# Mutational analysis of a nanobody directed at a HigA antitoxin

The target is a HigA family addiction module antitoxin from Desulfovibrionaceae, and the binder is a 120-residue nanobody.

Target sequence: MCAAIHPGEILREEYMAPLGLSANAFAIALGIPATRIHEILHEKRGVSTDTAMRLARYFGTDMEMWINLQAQYEACLLKRGRSSCGSSRIGLYRLPFSSYGKV

Starting nanobody sequence: QVQLQESGGGLVQAGGSLRLSCAASGSTDNIEEDGWYRQAPGKQRELLASITSDGSTDYADSVKDRFTISRDNAKNTVYLQINSLKPEDTAVYYCNSHEEDSGGSWSQYWGQGTQVTVSS

Predicted starting complex, target first:
């Protein structure tokens, strides 16, 4: 079973906490709404391509690192849905596009 | 492009109130969140209150009992009512708007700021 590690955990634990960055100051620096940053850090919102670009520019990482973390997280959720008891959590196409596409 | 202009600041005695206004002009249809911030000398700019396009509000704990954010969509204006003012509320107050375009990209706009000075 894959580990479903949300990109927000990586951002929070491996980047922001070691640097002592507050979420509000960080959101200002990125130019993203503070609510979006808080939701990502609480793992309620994914990292979009635009957010990935801003994170990469700020931290000096590859943009693809953030994109791949998000994709791996989403893929893991799908695999878990398909592998759990088969029928009870086959909900890939049951998620509203608005929830699924909110990154 | 969005332009923001704050007004309503000034000198006020402790215990007083002000209503700050943030008038938005330009292409405002895609604004998803507005906020009020302040920056005191020597301090980082801090978020005080936010309001989303659907009307949800949020406040910093330090001000939630005294400050109220609201929006008049017909005037494209966001307000911050600031009550029971204390000398430590002295700062430049800024409004901010975030726009999300059809491609999911964010743009951020700031006003020039309005000075609030609270005398003891």
């Amino acid at each position: 079973m894959c580990a479903a590690i949300h990109p927000g955990e990586i951002l929070r634990e491996e980047y922001m906490a070691p640097l002592g960055l507050s979420a509000n100051a960080f959101a200002i620096a990125l130019g993203i709404p503070a609510t979006r940053i808080h939701e990502i850090l609480h793992e309620k919102r994914g990292v979009s391509t635009d957010t990935a670009m801003r994170l990469a520019r700020y931290f000096g990482t590859d943009m693809e690192m953030w994109i791949n973390l998000q994709a791996q997280y989403e893929a893991c959720l799908l695999k878990r849905g398909r592998s759990s008891c088969g029928s009870s959590r086959i909900g890939l196409y049951r998620l509203p596009f608005s929830s699924y596409g909110k990154v | 492009q969005v332009q923001l202009q704050e007004s309503g600041g000034g000198l006020v005695q402790a215990g007083g109130s002000l209503r700050l206004s943030c008038a938005a002009s330009g292409s405002t249809d895609n604004i998803e969140e507005d906020g009020w911030y302040r920056q005191a000398p020597g301090k980082q700019r801090e978020l005080l209150a936010s309001i989303t396009s659907d009307g949800s509000t949020d406040y910093a704990d330090s001000v939630k009992d005294r400050f109220t954010i609201s929006r008049d969509n017909a005037k494209n204006t966001v307000y911050l009512q600031i009550n029971s003012l204390k000398p430590e509320d002295t700062a430049v107050y800024y409004c901010n708007s975030h726009e999300e375009d059809s491609g999911g990209s964010w743009s951020q706009y700031w006003g020039q700021g309005t000075q609030v000075t609270v005398s003891s």

Numbering is sequential along each chain and follows no antibody scheme. The target site comprises the helical residues Asn24, Ile28, Ala34, Thr35, Arg36, His38, Asp50, Thr51 and Arg54, and the loop residues Gly31, Ile32 and Pro33. All structures and binding changes described here are computational predictions, unconfirmed by measurement.

Initially, the nanobody's CDR3 lies against this loop, while Glu33 of CDR1 contacts target Pro33 and hydrogen-bonds to target Thr35. Framework residues Tyr37 and Leu47 meet target Ile28 and Asn24, respectively. Each nanobody mutant is compared with the parent sequence, the best design so far, and its mutations are kept only where stated.

## p.Ser105Asp and p.Gln108Glu

In CDR3, Ser105 grazes target Asp50 and Gln108 rests against target Gly31. Making both acidic is computed to be unfavorable. No reliable binding mode emerges, perhaps because the added negative charge repels target Asp50.

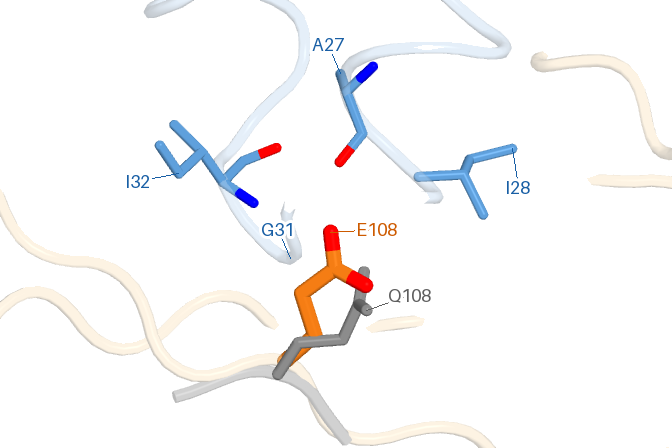
Mutation p.Gln108Glu overlaid on the parent pose near target Ile28 and Gly31, with the old side chain gray, the new one orange and target residues blue. Here and below, any dashes link polar atoms that lie close in one sampled model; some don't hold up in repeat predictions, and the text doesn't count them.

## p.His98Trp and p.Trp106Ile

His98 of CDR3 contacts target Ile32 and Pro33. Trp106, in the same loop, lies against target Pro33 and Arg36 and makes a backbone hydrogen bond to target Arg54. The double mutant is predicted to bind more weakly. Its placement is uncertain, and either crowding at 98 or lost packing at 106 could be responsible.

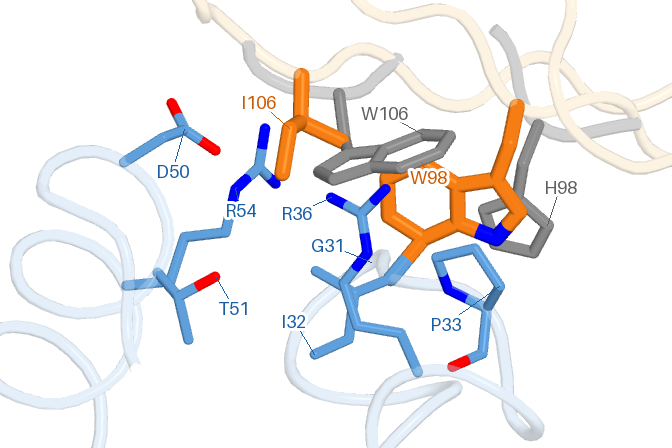
Mutations p.His98Trp and p.Trp106Ile near target Ile32, Pro33, Arg36 and Arg54.

## p.Trp106Tyr and p.Gln108Thr

These mutations shrink the aromatic group beside target Pro33 and Arg36 and shorten the side chain reaching target Gly31. Predicted binding is weaker. The complex is poorly defined, so reduced coverage of the target loop is only a possible cause.

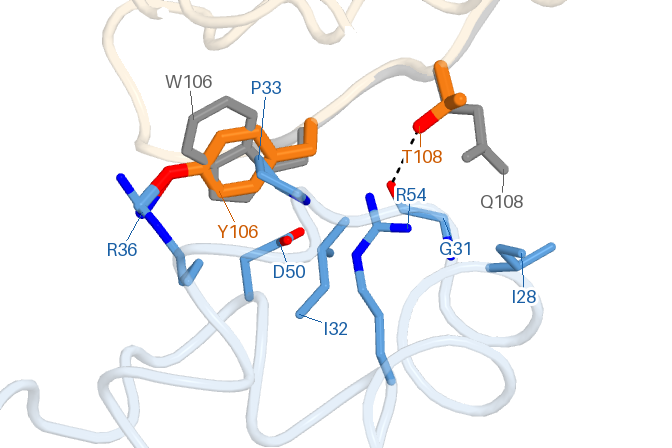
Mutations p.Trp106Tyr and p.Gln108Thr near target Gly31, Pro33 and Arg36.

## p.Asp58Asn

Asp58 of CDR2 has no persistent target contact. Its replacement by a neutral amide is predicted to boost binding greatly, and this mutant becomes the parent sequence. Asn58 lightly contacts target Asn24, Ala34, Thr35 and His38, and nanobody Glu100 gains a salt bridge to target Arg36. An amide sheds water more easily than a carboxylate, which may let CDR2 approach this surface.

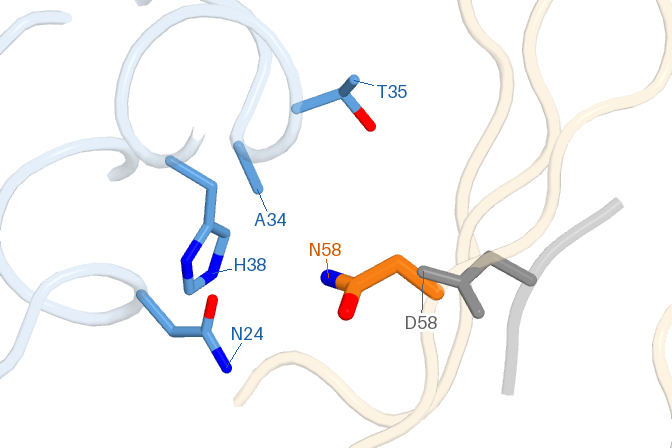
Mutation p.Asp58Asn near target Asn24, Ala34, Thr35 and His38.

## p.Ser50Asn and p.Gly104Ser

Ser50 of CDR2 brushes target Thr35, and Gly104 of CDR3 brushes target Asp50. Enlarging both is computed to be highly unfavorable. The mutant cannot be placed reliably, suggesting limited room at one or both positions.

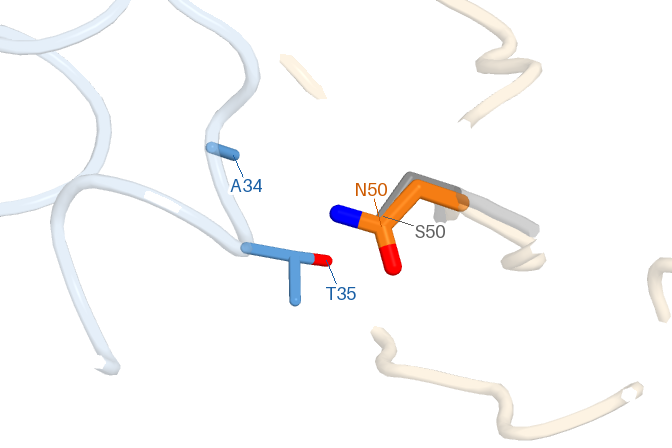
Mutation p.Ser50Asn beside target Ala34 and Thr35.

## p.Ser50Gln

Here only the serine bordering target Thr35 changes. Predicted binding is much weaker, with no dependable model of the complex. The longer glutamine probably cannot fit beside the target helix.

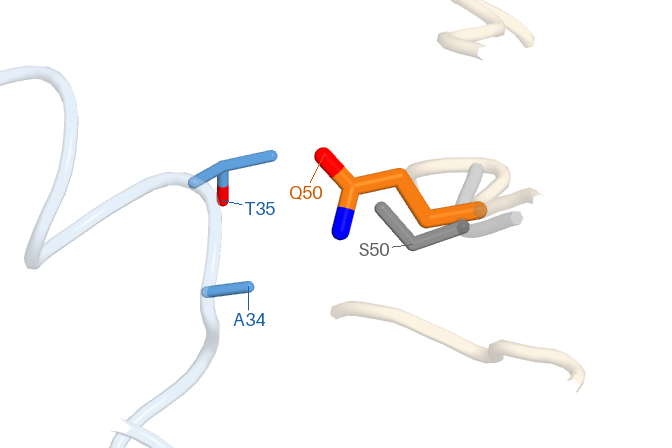
Mutation p.Ser50Gln beside target Ala34 and Thr35.

## p.Ser102Thr

Ser102 of CDR3 makes no lasting target contact. Adding a methyl group is predicted to diminish binding. Thr102 also lacks a steady partner, so contacts do not explain the loss.

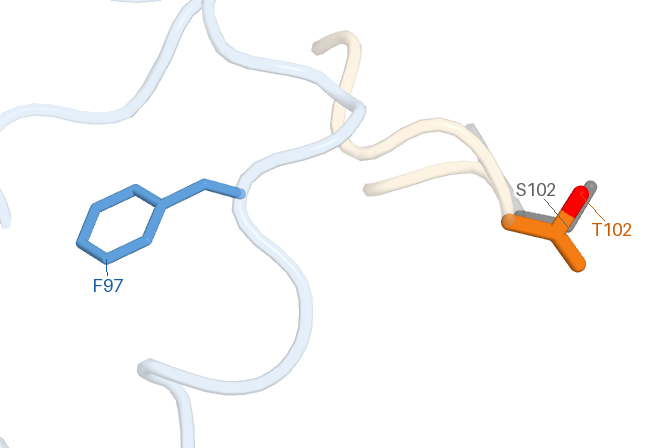
Mutation p.Ser102Thr with target Phe97.

## p.Ser102Gly and p.Gly104Ala

This pair removes the unengaged side chain at 102 and adds a methyl group at 104, next to target Asp50. The mutant is predicted to bind far more weakly. Its orientation is unresolved; relocating a glycine may change the shapes CDR3 can adopt.

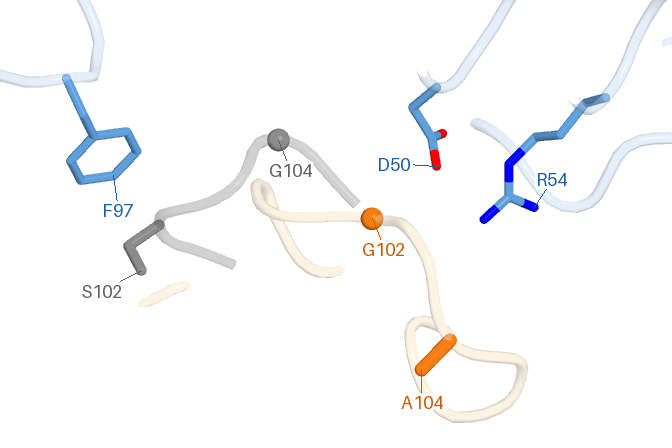
Mutations p.Ser102Gly and p.Gly104Ala overlaid on the parent pose, with target Asp50, Arg54 and Phe97.

## p.Ser102Val

Valine replaces the same unengaged serine, and the change is computed to be unfavorable. Val102 gains no stable contact. Valine and threonine both branch at the β-carbon, a feature that may suit this loop's backbone poorly.

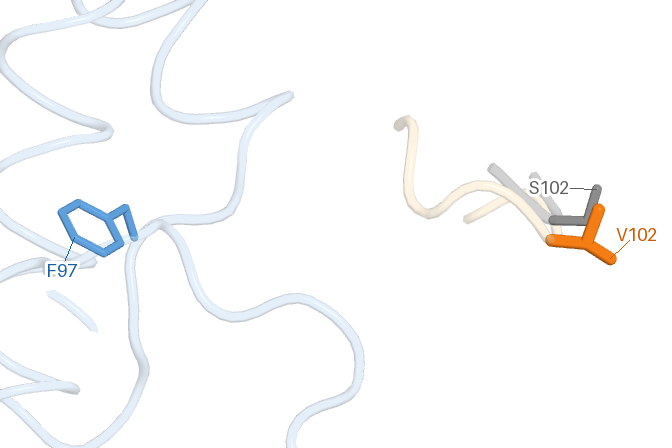
Mutation p.Ser102Val with target Phe97.

## p.Ser102Ala and p.Ser105Ala

Hydroxyl groups are removed from Ser102, which has no steady partner, and Ser105, which skims target Asp50. Predicted binding is stronger, and both mutations enter the parent sequence. Contacts at both positions are unchanged and do not explain the gain. Either alanine might favor a suitable loop conformation.

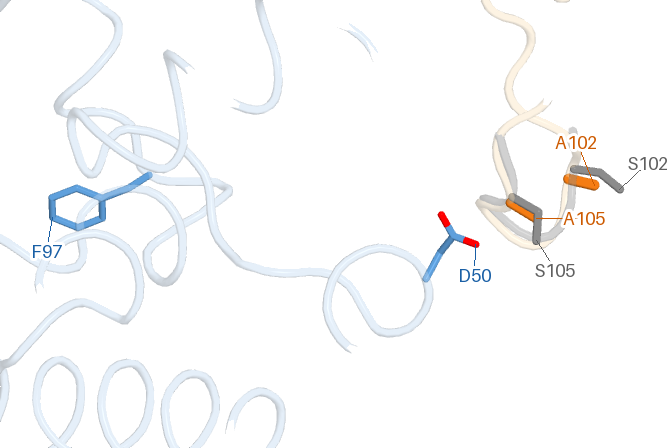
Mutations p.Ser102Ala and p.Ser105Ala with target Asp50 and Phe97.

## p.Thr52Glu and p.Glu100Pro

Thr52 of CDR2 sits against target Thr35, while Glu100 of CDR3 only lightly contacts target Arg36 in this parent sequence. The mutations are predicted to diminish binding sharply. No convincing arrangement is found. Glutamate may crowd target Thr35, while proline removes a complementary charge and may distort CDR3.

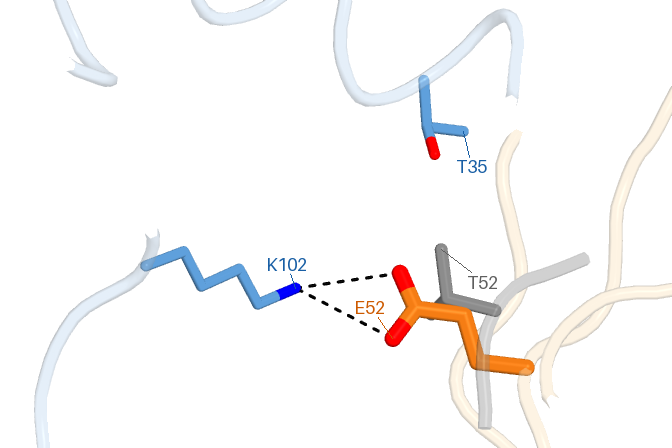
Mutation p.Thr52Glu with target Thr35 and Lys102.

## p.Gly104Tyr

A large aromatic residue replaces the glycine bordering target Asp50. This mutant is predicted to bind much more weakly. Tyr104 retains the marginal contact, so the cause may instead be loss of a backbone conformation that glycine permits.

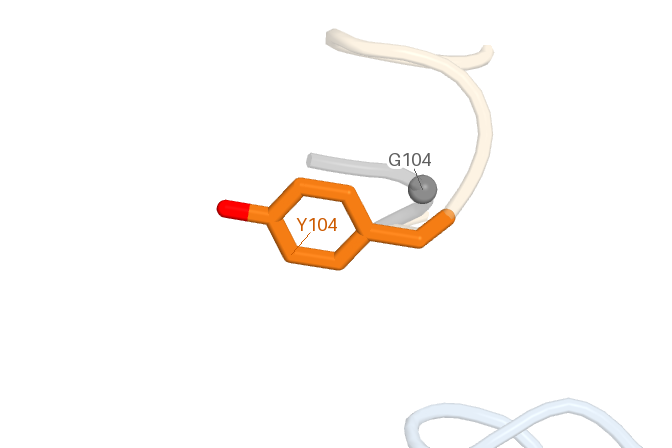
Mutation p.Gly104Tyr, with no target residue close enough to be drawn.

## p.Thr52Phe

Phenylalanine replaces the threonine resting against target Thr35. The mutation is computed to be strongly unfavorable. The binding mode becomes uncertain, plausibly because the ring is too large for this space.

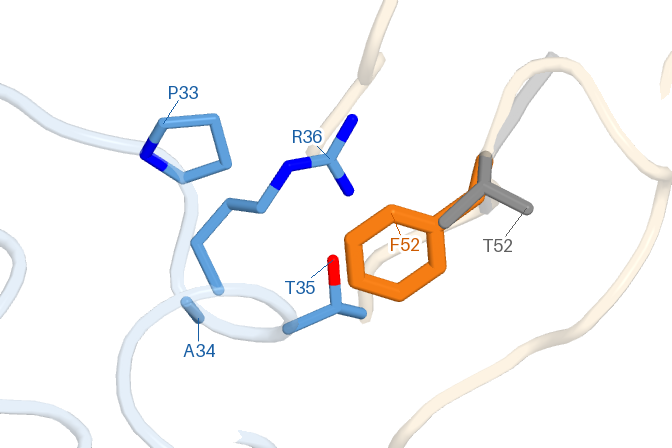
Mutation p.Thr52Phe overlaid on the parent pose near target Pro33, Ala34, Thr35 and Arg36.

## p.His98Met and p.Trp106Tyr

Nanobody His98 and Trp106 both contact target Ile32 and Pro33 at this stage, and Trp106 also engages target Arg36 and Arg54. With both replaced, predicted binding is far weaker. No trustworthy placement results, suggesting that the new pair fits the hydrophobic loop poorly, although their effects cannot be separated.

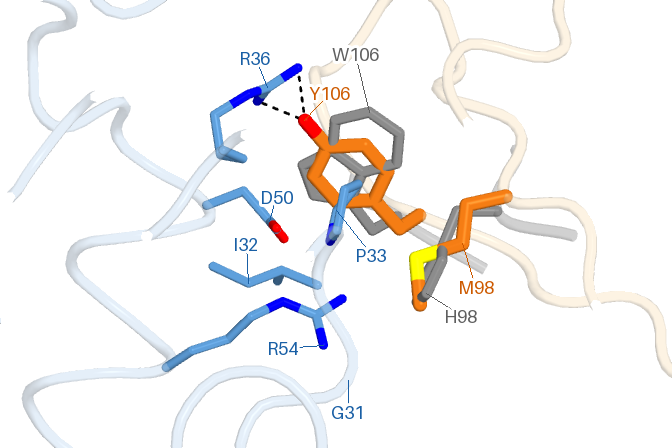
Mutations p.His98Met and p.Trp106Tyr near target Ile32, Pro33 and Arg36.

## p.Ala102Ser and p.Trp106Leu

Position 102, still without a steady partner, reverts to serine, and leucine replaces the tryptophan covering target Ile32, Pro33 and Arg36. The mutant is predicted to bind more tightly and becomes the parent sequence.

Leu106 fits against target Ile32, Arg36 and Asp50, keeping the backbone hydrogen bond to target Arg54 and adding one to target Asp50. Nanobody Glu32 and Gln108 gain contacts with target Pro33 and Gly31, respectively, while Ser102 remains unengaged. The smaller leucine may let CDR3 settle closer, although it is not tested alone.

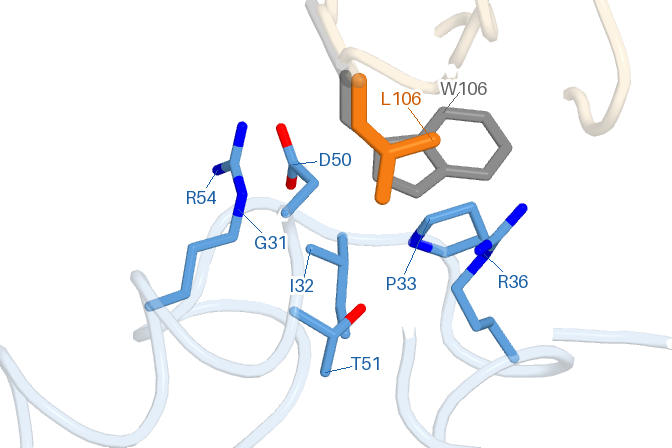
Mutation p.Trp106Leu among target Ile32, Arg36, Asp50 and Arg54.

## p.His98Ile and p.Gly104Tyr

These mutations replace the histidine against target Ile32 and Pro33 and the glycine near target Asp50. Together they are predicted to diminish binding greatly, leaving the complex ill defined. Tyrosine at 104 is already unfavorable alone, so the isoleucine's contribution is unclear.

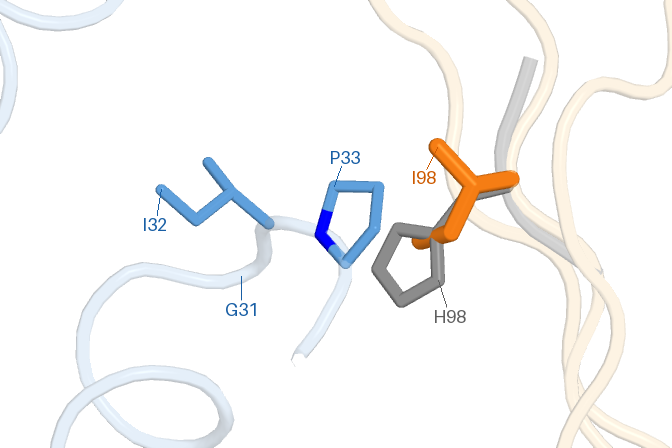
Mutation p.His98Ile overlaid on the parent pose near target Gly31, Ile32 and Pro33.

## p.Gly104Ala and p.Ala105Leu

Both original residues make glancing contact with target Asp50. Enlarging them is computed to be very unfavorable. New contacts cannot be assigned reliably, but the loss again fits a need for glycine at 104, and leucine may add crowding.

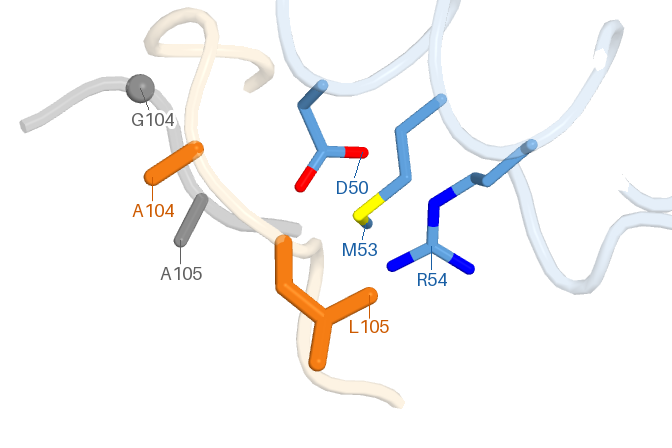
Mutations p.Gly104Ala and p.Ala105Leu overlaid on the parent pose near target Asp50, Met53 and Arg54.

## Combined p.Asp58Asn, p.Ser105Ala and p.Trp106Leu

The best design carries these three mutations. Its interface is modelled with confidence, and its predicted binding is far stronger than that of the starting nanobody.

Final nanobody sequence: QVQLQESGGGLVQAGGSLRLSCAASGSTDNIEEDGWYRQAPGKQRELLASITSDGSTNYADSVKDRFTISRDNAKNTVYLQINSLKPEDTAVYYCNSHEEDSGGALSQYWGQGTQVTVSS

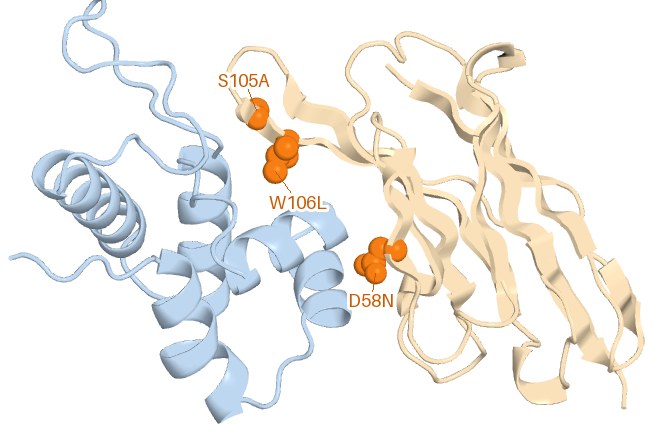
The final complex, with the target pale blue, the nanobody pale orange and side chains differing from the start as orange spheres.

The predictions favor a binder that covers target Ile32 and Pro33 and satisfies the surrounding polar groups. Nanobody His98 and the aliphatic Leu106 supply the central packing, with backbone hydrogen bonds from position 106 to target Asp50 and Arg54. The nanobody's acidic Glu32 and Glu100 form salt bridges with target Arg36, and its Glu33 hydrogen-bonds to target Thr35 and the backbone of target Ala34 and Thr35. Nanobody Tyr37, Leu47 and Gln108 extend the interface to target Ile28, Asn24 and Gly31, respectively.

Around these contacts, the predictions favor a neutral amide at nanobody position 58, small hydroxyl-bearing residues at 50 and 52, serine or alanine at 102, glycine at 104 and, tentatively, alanine at 105. They disfavor added bulk at 50, 52 or 104 and β-branching at 102. Replacing His98 or Gln108 also appears unfavorable, although that evidence comes only from double mutants.